Reshaping a minibinder against a transporter associated domain

The surface this binder covers has two kinds of chemistry. Near the start of the target's chain, a helical stretch displays a row of leucines, isoleucines and valines, with aspartates toward one end. Beside it, strands and loops present more aspartates among basic and nonpolar side chains. The target is a transporter associated domain-containing protein from Methylococcaceae, and the sequence used here may be just one domain of it.

Target sequence: MEGLVTLSDVLKAIIDDIPILDNDLDPDVVEREDGSWLVDGGLSIQRLKLVTGMEGQLPGESGNSFNTVSGFILFYLEKIPRVADHFTYEEWYFEVVDIDGMRIDKVLIARHH

The starting design is a 73-residue minibinder: SDLAELERLRRLFNRRFARRLAKLERRAERRARRGGSEVTDEYIENNFRKLRRKAERFDRLFRLALAMILAQQ

Backbone model:
């Protein structure tokens, strides 16, 4: 009796999988095996700091110039971004890895030691 | 009915799957057009792999549900 799979159980499993197609297959931040992070350009700076352990204020942050990773990159680069654009701020490396139209879509972030 | 509910879920899954696949295909097309980095290639490949695994899981669940419904006849 215990452990039997019912039709309701199977239908619920199907129902539960459907939202995952929209969310979990493209998470907004992923830590890679080498310790770097692949992040969505829309990720908030607050969440970036929580996930990566990045501390302190970024250039322009006190002036409310941006609140997302893509906003910071645009602020720092001061040019139209292109794939492979990169810079280092303190021990943190930032690289544009994908752009969708005019939006920075994915960013690689790594910590130098 | 159970069969109608299963068919509704199949249609919903297929619609969401198609939307997600189209998004990944657009990323792959941008990468092929522009060139890019190994990070971008790895990311795209991993996302296609995950999507394929979800399709395979859905197929197994759908077949199980259908078999259970038919056994109730």
């Amino acid at each position: 009796m215990e452990g039997l799979v019912t039709l309701s159980d199977v239908l619920k499993a199907i129902i539960d999988d459907i939202p995952i197609l929209d969310n979990d297959l493209d998470p907004d931040v992923v830590e890679r095996e080498d310790g770097s992070w692949l992040v969505d350009g829309g990720l908030s700076i607050q969440r970036l700091k929580l996930v990566t352990g990045m501390e302190g204020q970024l250039p322009g942050e006190s002036g409310n110039s941006f609140n997302t990773v893509s906003g910071f990159i645009l602020f720092y680069l001061e040019k139209i971004p292109r794939v492979a654009d990169h810079f280092t701020y303190e021990e943190w490396y930032f690289e544009v890895v994908d752009i969708d139209g005019m939006r920075i879509d994915k960013v690689l972030i790594a910590r130098h030691h | 009915s159970d069969l109608a509910e299963l068919e509704r879920l199949r249609r919903l899954f297929n619609r969401r799957f198609a939307r997600r696949l189209a998004k990944l295909e657009r990323r792959a097309e941008r990468r092929a057009r522009r060139g890019g980095s190994e990070v971008t290639d790895e990311y795209i490949e991993n996302n296609f792999r995950k999507l394929r695994r979800k399709a395979e899981r859905f197929d197994r669940l759908f077949r199980l549900a259908l078999a259970m419904i038919l056994a109730q006849q």

Two binder helices lie across this surface. Their nonpolar residues meet the target's row from L7 to L25, while arginines and a lysine on the first helix pair with target D22, D26, D98, D100 and D105. Each variant is made from the best design so far, the incumbent, and compared with it. All structures and outcomes here are computed, not measured in an experiment.

If R49A were made in the binder's second helix, binding would probably stay about the same. Neither the arginine nor the alanine keeps a steady contact with the target, which may explain the indifference. Elsewhere, binder M68 picks up target V5, and binder R27 loses its salt bridge to target D98. The starting design remains the incumbent.

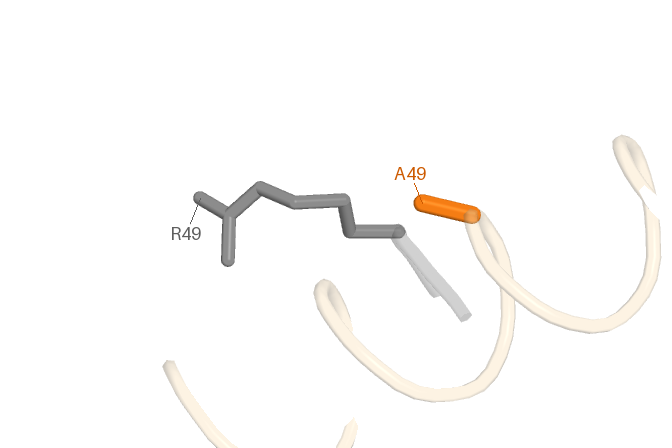
R49A, with the old side chain in gray and the new in orange; target residues are blue in close-ups, but none is near enough to draw here. In every panel, a dashed line is a polar contact in that particular model; the text goes by what most predictions agree on, which may be fewer bonds.

In silico, L12A together with T40L should raise affinity for the target. On the first helix, alanine gives up most of leucine's contact with target I18. On the second, T40's hydrogen bond to the backbone of target V97 gives way to L40 resting against target D98. Nearby, binder V39 gains target L38 and L108, and binder Y43 hydrogen bonds to the backbone of target P27. The second helix may be seated more snugly, though neither substitution can be credited alone. Both are carried forward.

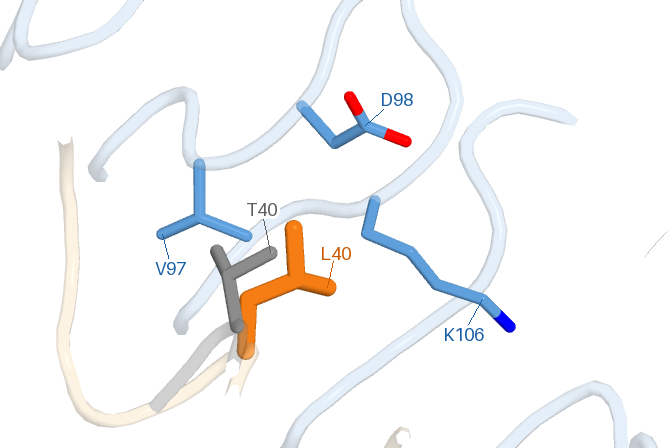
T40L with target V97, D98 and K106.

For L64R, the predicted outcome is no real change in affinity. The leucine, toward the end of the second helix, lies against target V10. Arginine keeps that contact and reaches target V5, plausibly because its long carbon stem can stand in for a nonpolar side chain. Meanwhile, binder N47 loses a hydrogen bond to the backbone of target L25. The incumbent keeps its leucine.

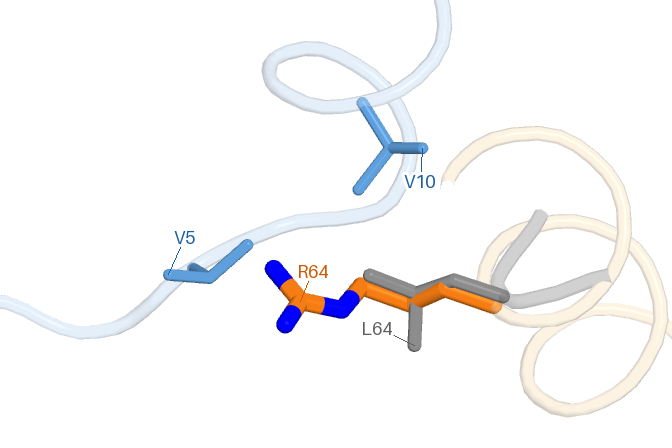
L64R with target V5 and V10.

Under R16F and K54R, binding is expected to be essentially unaffected. R16 touches target I18 and L21 and forms a salt bridge with D22, whereas phenylalanine simply leans on I18 and D22. K54 touches target L21 and pairs with D24, and arginine retains both while adding contact with I20 and a salt bridge to D17. The charge pair gained on one helix may offset the one lost on the other. Neither substitution is adopted.

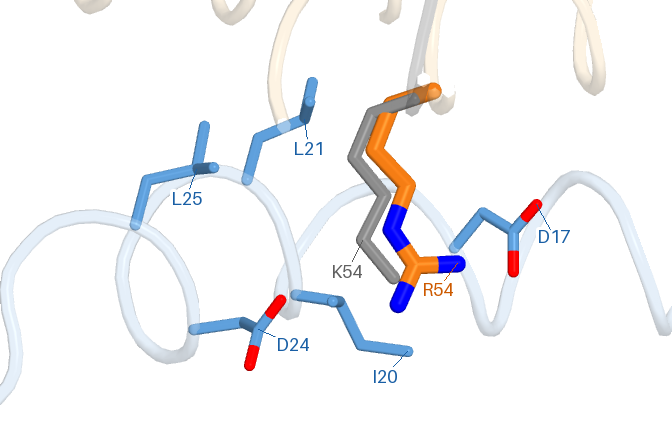
K54R among target D17, I20, L21, D24 and L25.

If R19K and E42A were made, binding would probably be much as before. Lysine does not maintain R19's salt bridge to target D22, and alanine removes a glutamate that only grazes target R32 in the incumbent. Binder V39 also trades target L38 and L108 for V97. The bridge from position 19 looks dispensable, perhaps because binder R16 already pairs with the same aspartate. The incumbent stands.

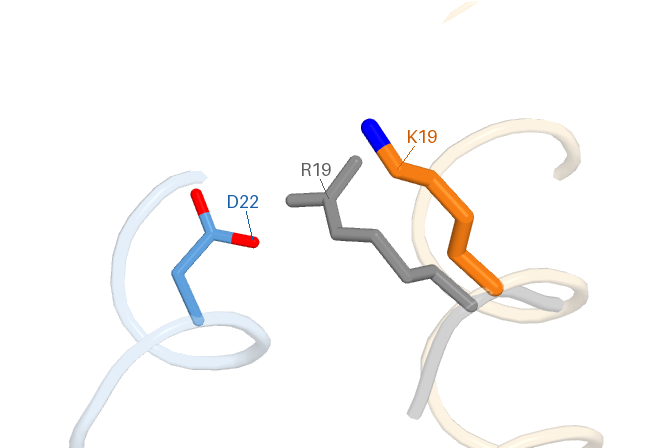
R19K with target D22.

In the model, V39E should lower affinity for the target. The valine, early in the second helix, nestles against R32, L38 and L108 on the target's strands. Glutamate still touches R32 and L108 but loses L38, and it forms no salt bridge with the arginine. Binder R20 also loses contact with target L25. A likely cost is placing a charge on a partly nonpolar patch without pairing it, and V39 stays.

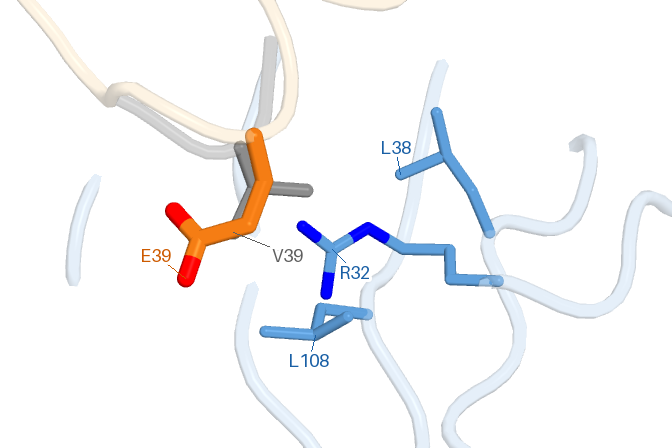
V39E with target R32, L38 and L108.

The prediction for R19F is about the same affinity. The salt bridge to target D22 disappears, the phenylalanine finds no lasting partner, and binder Y43 loses its hydrogen bond to the backbone of target P27. Together with the earlier lysine variant, this suggests that position 19 contributes little. The incumbent is unchanged.

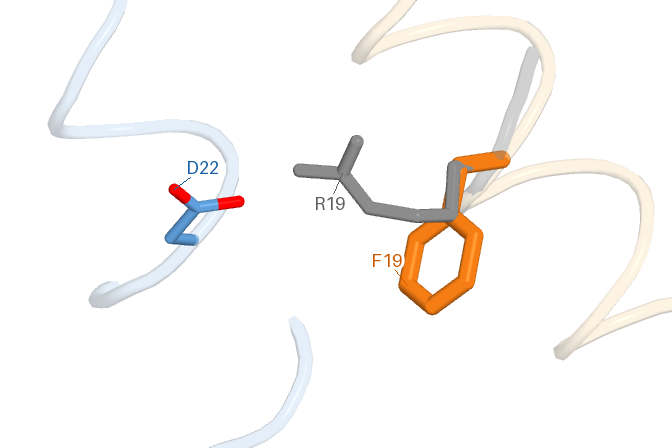
R19F with target D22.

With R34N and N47Q, modelled binding to the target is better. R34 hydrogen bonds to the backbone of target I99, while asparagine merely brushes target V83. At position 47, glutamine keeps the hydrogen bond to the backbone of target L25 and adds one to D26. Binder Y43 loses its bond to the backbone of target P27. Glutamine's extra carbon may give its amide a useful reach, but the substitutions are not tested separately. Both enter the incumbent.

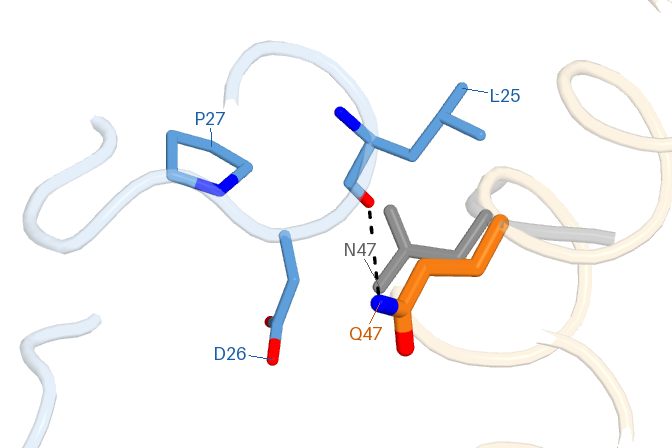
N47Q with target L25, D26 and P27.

If D2E were made, binding would probably be compromised. The aspartate at the start of the first helix sits against target L7, but glutamate meets target L4 instead, and the whole binder shifts. Binder L9 moves from target I14 to L11 and K12, binder F13 gains target I15, and both F13 and R16 lose target L21. Even a conservative substitution can apparently disturb how a helix lines up with the nonpolar row. D2 is retained.

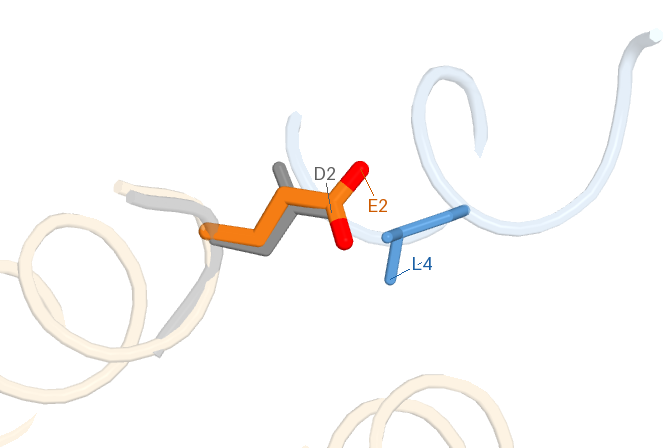
D2E with target L4, the old binder overlaid on the new pose.

In silico, R27Y with V39T should weaken binding. R27 forms salt bridges with target D26, D98 and D105, despite lying close to the like charge of target K106. Tyrosine instead lies against target L50 and V51. Threonine loses valine's hold on target R32, L38 and L108. Hydrogen bonds from binder R30 to the backbone of target I99 and from binder Q47 to target D26 also go. Lost charge pairing and lost packing could both contribute, and the variant is set aside.

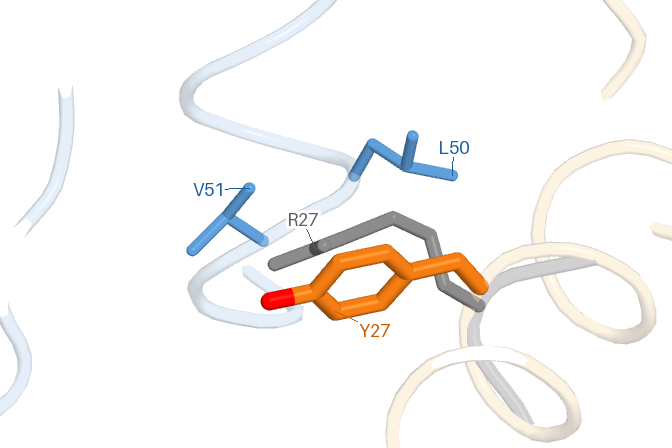
R27Y with target L50 and V51, the old binder overlaid on the new pose.

For V39W with Y43V, the predicted outcome is a large loss of affinity. Tryptophan keeps target R32 and L38 but misses L108. Y43 hydrogen bonds to target D26 and K106 and lies against L38 and K106, and valine preserves none of this. Binder L40 also comes away from target D98. Tyrosine's ring and hydroxyl seem well suited to this mixed patch, although tryptophan's bulk may share the blame. Neither substitution is kept.

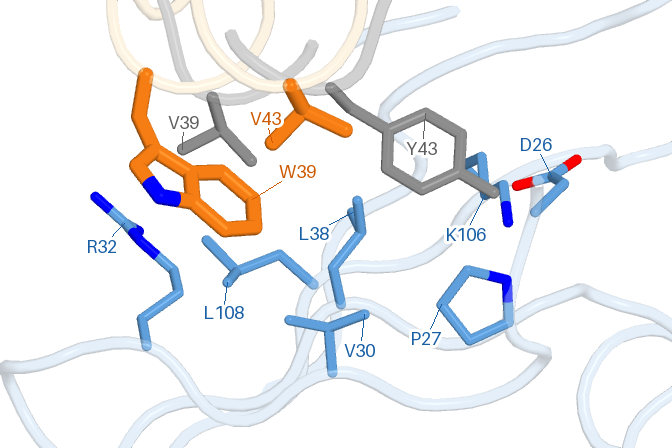
V39W and Y43V with target residues including D26, R32, L38, K106 and L108.

Under F17L and F62L, binding is predicted to be worse. Position 17 only skims target L21, and position 62 only skims target I14, whether they hold phenylalanine or leucine. The contacts do not explain this result. Both phenylalanines stay.

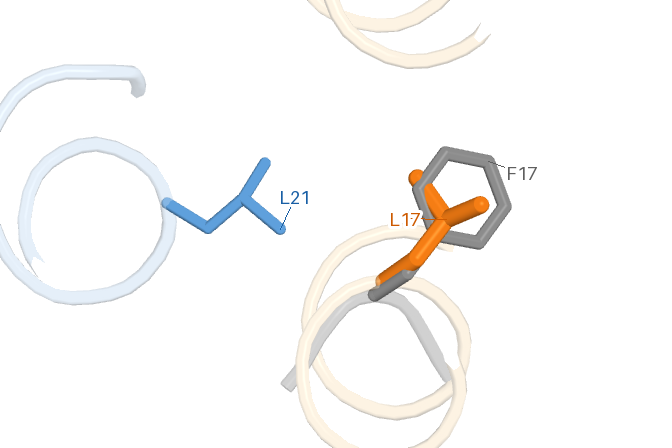
F17L with target L21.

If L6Q and L40N were made, binding would probably be severely compromised. L6 lightly touches target L11 and I14, and glutamine retains only the faint contact with L11. At position 40, asparagine meets target V97 in place of D98. Binder F58 gains target D17 and I18, and binder F62 gains I14, but binder F13, Q47 and L51 lose their respective links to target I18, D26 and L25. Making both leucines polar seems to unsettle the wider interface, though their shares cannot be separated. The incumbent holds.

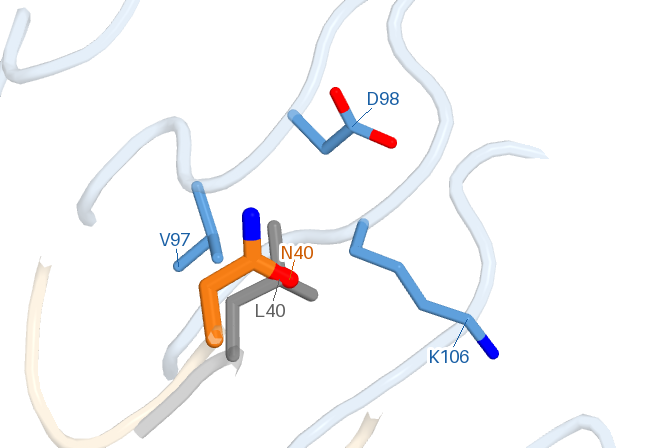
L40N with target V97, D98 and K106.

By computation, F58Y with I69V should lower affinity. Tyrosine still rests on target I14 and valine still rests on target L7, while binder R16 loses target L21. So little changes that the explanation is uncertain. An added hydroxyl and a shorter side chain might each fit the nonpolar row less well. The pair is not carried forward.

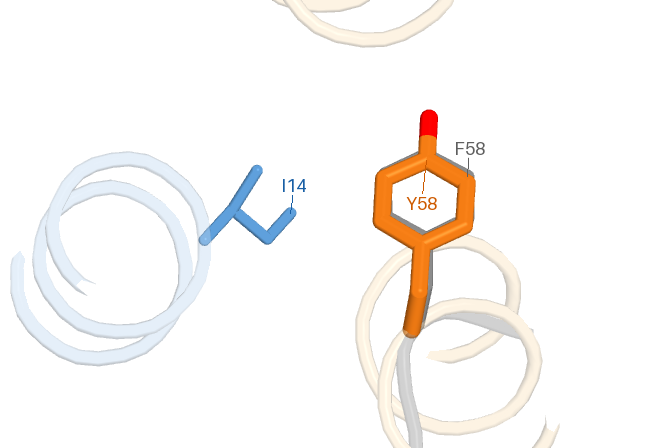
F58Y with target I14.

The prediction for K23R with R30L is a steep drop in affinity. Position 23 keeps its salt bridge to target D26. R30, however, pairs with target D98, D100 and D105 and hydrogen bonds to the backbone of I99, and leucine keeps only the packing against D100. Binder Q47 also loses its bond to target D26. Removing a positive charge from this acidic cluster is the likeliest cause, though it is not tested alone. The incumbent keeps K23 and R30.

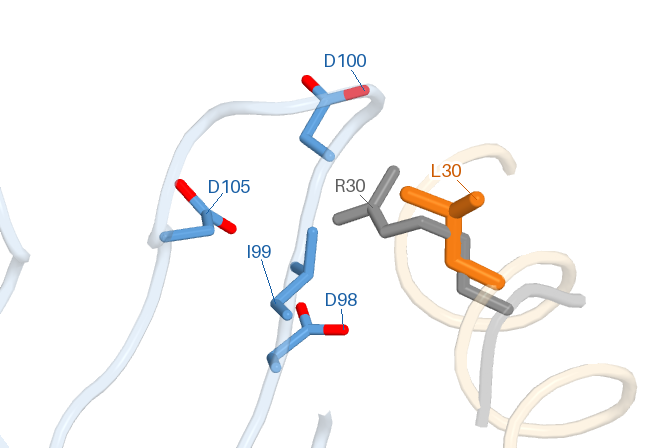
R30L with target D98, I99, D100 and D105.

Under K54M, binding is expected to improve. In the current incumbent, the lysine touches target L21 and makes no salt bridge. Methionine keeps L21 and also settles against target D17, I20 and L25. Binder F17 closes onto target L21, and binder Y43 onto target P27. A flexible, uncharged side chain appears to suit this largely nonpolar spot, where the earlier arginine, tried alongside R16F, brings no net predicted gain. K54M joins the incumbent.

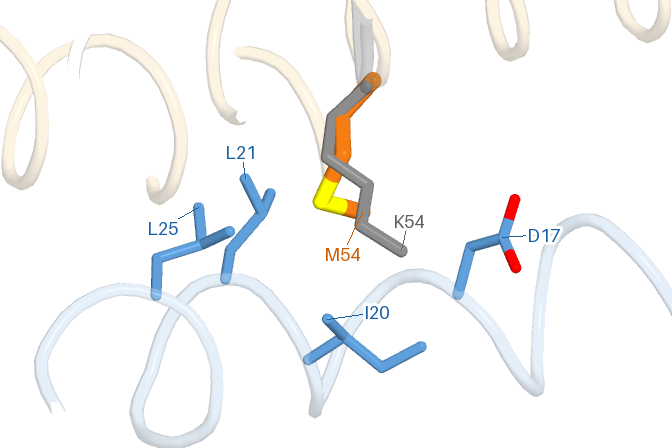
K54M with target D17, I20, L21 and L25.

If R30Y and K50M were made, binding would probably be far weaker. Methionine lies against target L25, as the lysine does. Tyrosine touches target I99 but gives up arginine's hydrogen bond there and its salt bridges to D98, D100 and D105. Binder M68 gains target V10, while binder R20, L40 and Y43 lose their respective links to target D22, K106 and P27. K50M may play a part, but the echo of the R30L variant points to the missing arginine. Neither substitution is kept.

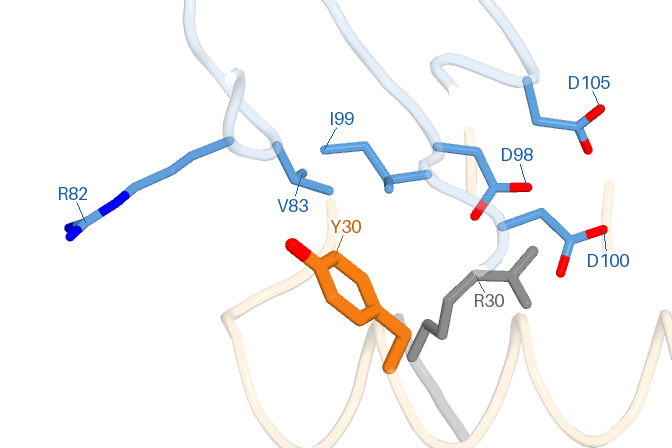
R30Y with target R82, V83, D98, I99, D100 and D105.

The best design overall carries L12A, R34N, T40L, N47Q and K54M. It is predicted to bind far better than the starting design, and its interface is modelled with confidence.

Final sequence: SDLAELERLRRAFNRRFARRLAKLERRAERRARNGGSEVLDEYIENQFRKLRRMAERFDRLFRLALAMILAQQ

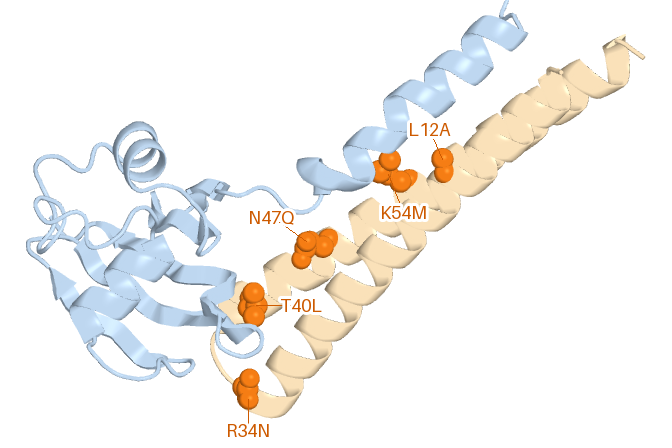
The final complex, with the target in pale blue, the binder in pale orange and the side chains that differ from the start as orange spheres.

Against this target, the predictions favor positive charge where aspartates cluster. Binder R30 faces target D98, D100 and D105, and binder R27 links target D26 to the same cluster. Every variant replacing either arginine fares worse, although each also carries another substitution. By contrast, binder R19 can give up its salt bridge to target D22 at little predicted cost.

Against the target's strands and the nearby loop, the predictions favor a compact nonpolar residue at binder position 39, leucine at 40, tyrosine at 43 for both packing and hydrogen bonding, and glutamine at 47 to reach target D26. Along the target's helical row, they favor nonpolar side chains, with methionine at 54 the best isolated example and binder L9, F13, L51, F58, L61 and I69 supplying much of the other packing. They argue against a charge at 39 or a longer acid at 2. On the evidence of paired substitutions, they also discourage making L6 and L40 polar, shrinking the aromatic residues at 17, 43 and 62, and taking the arginines away from the acidic cluster.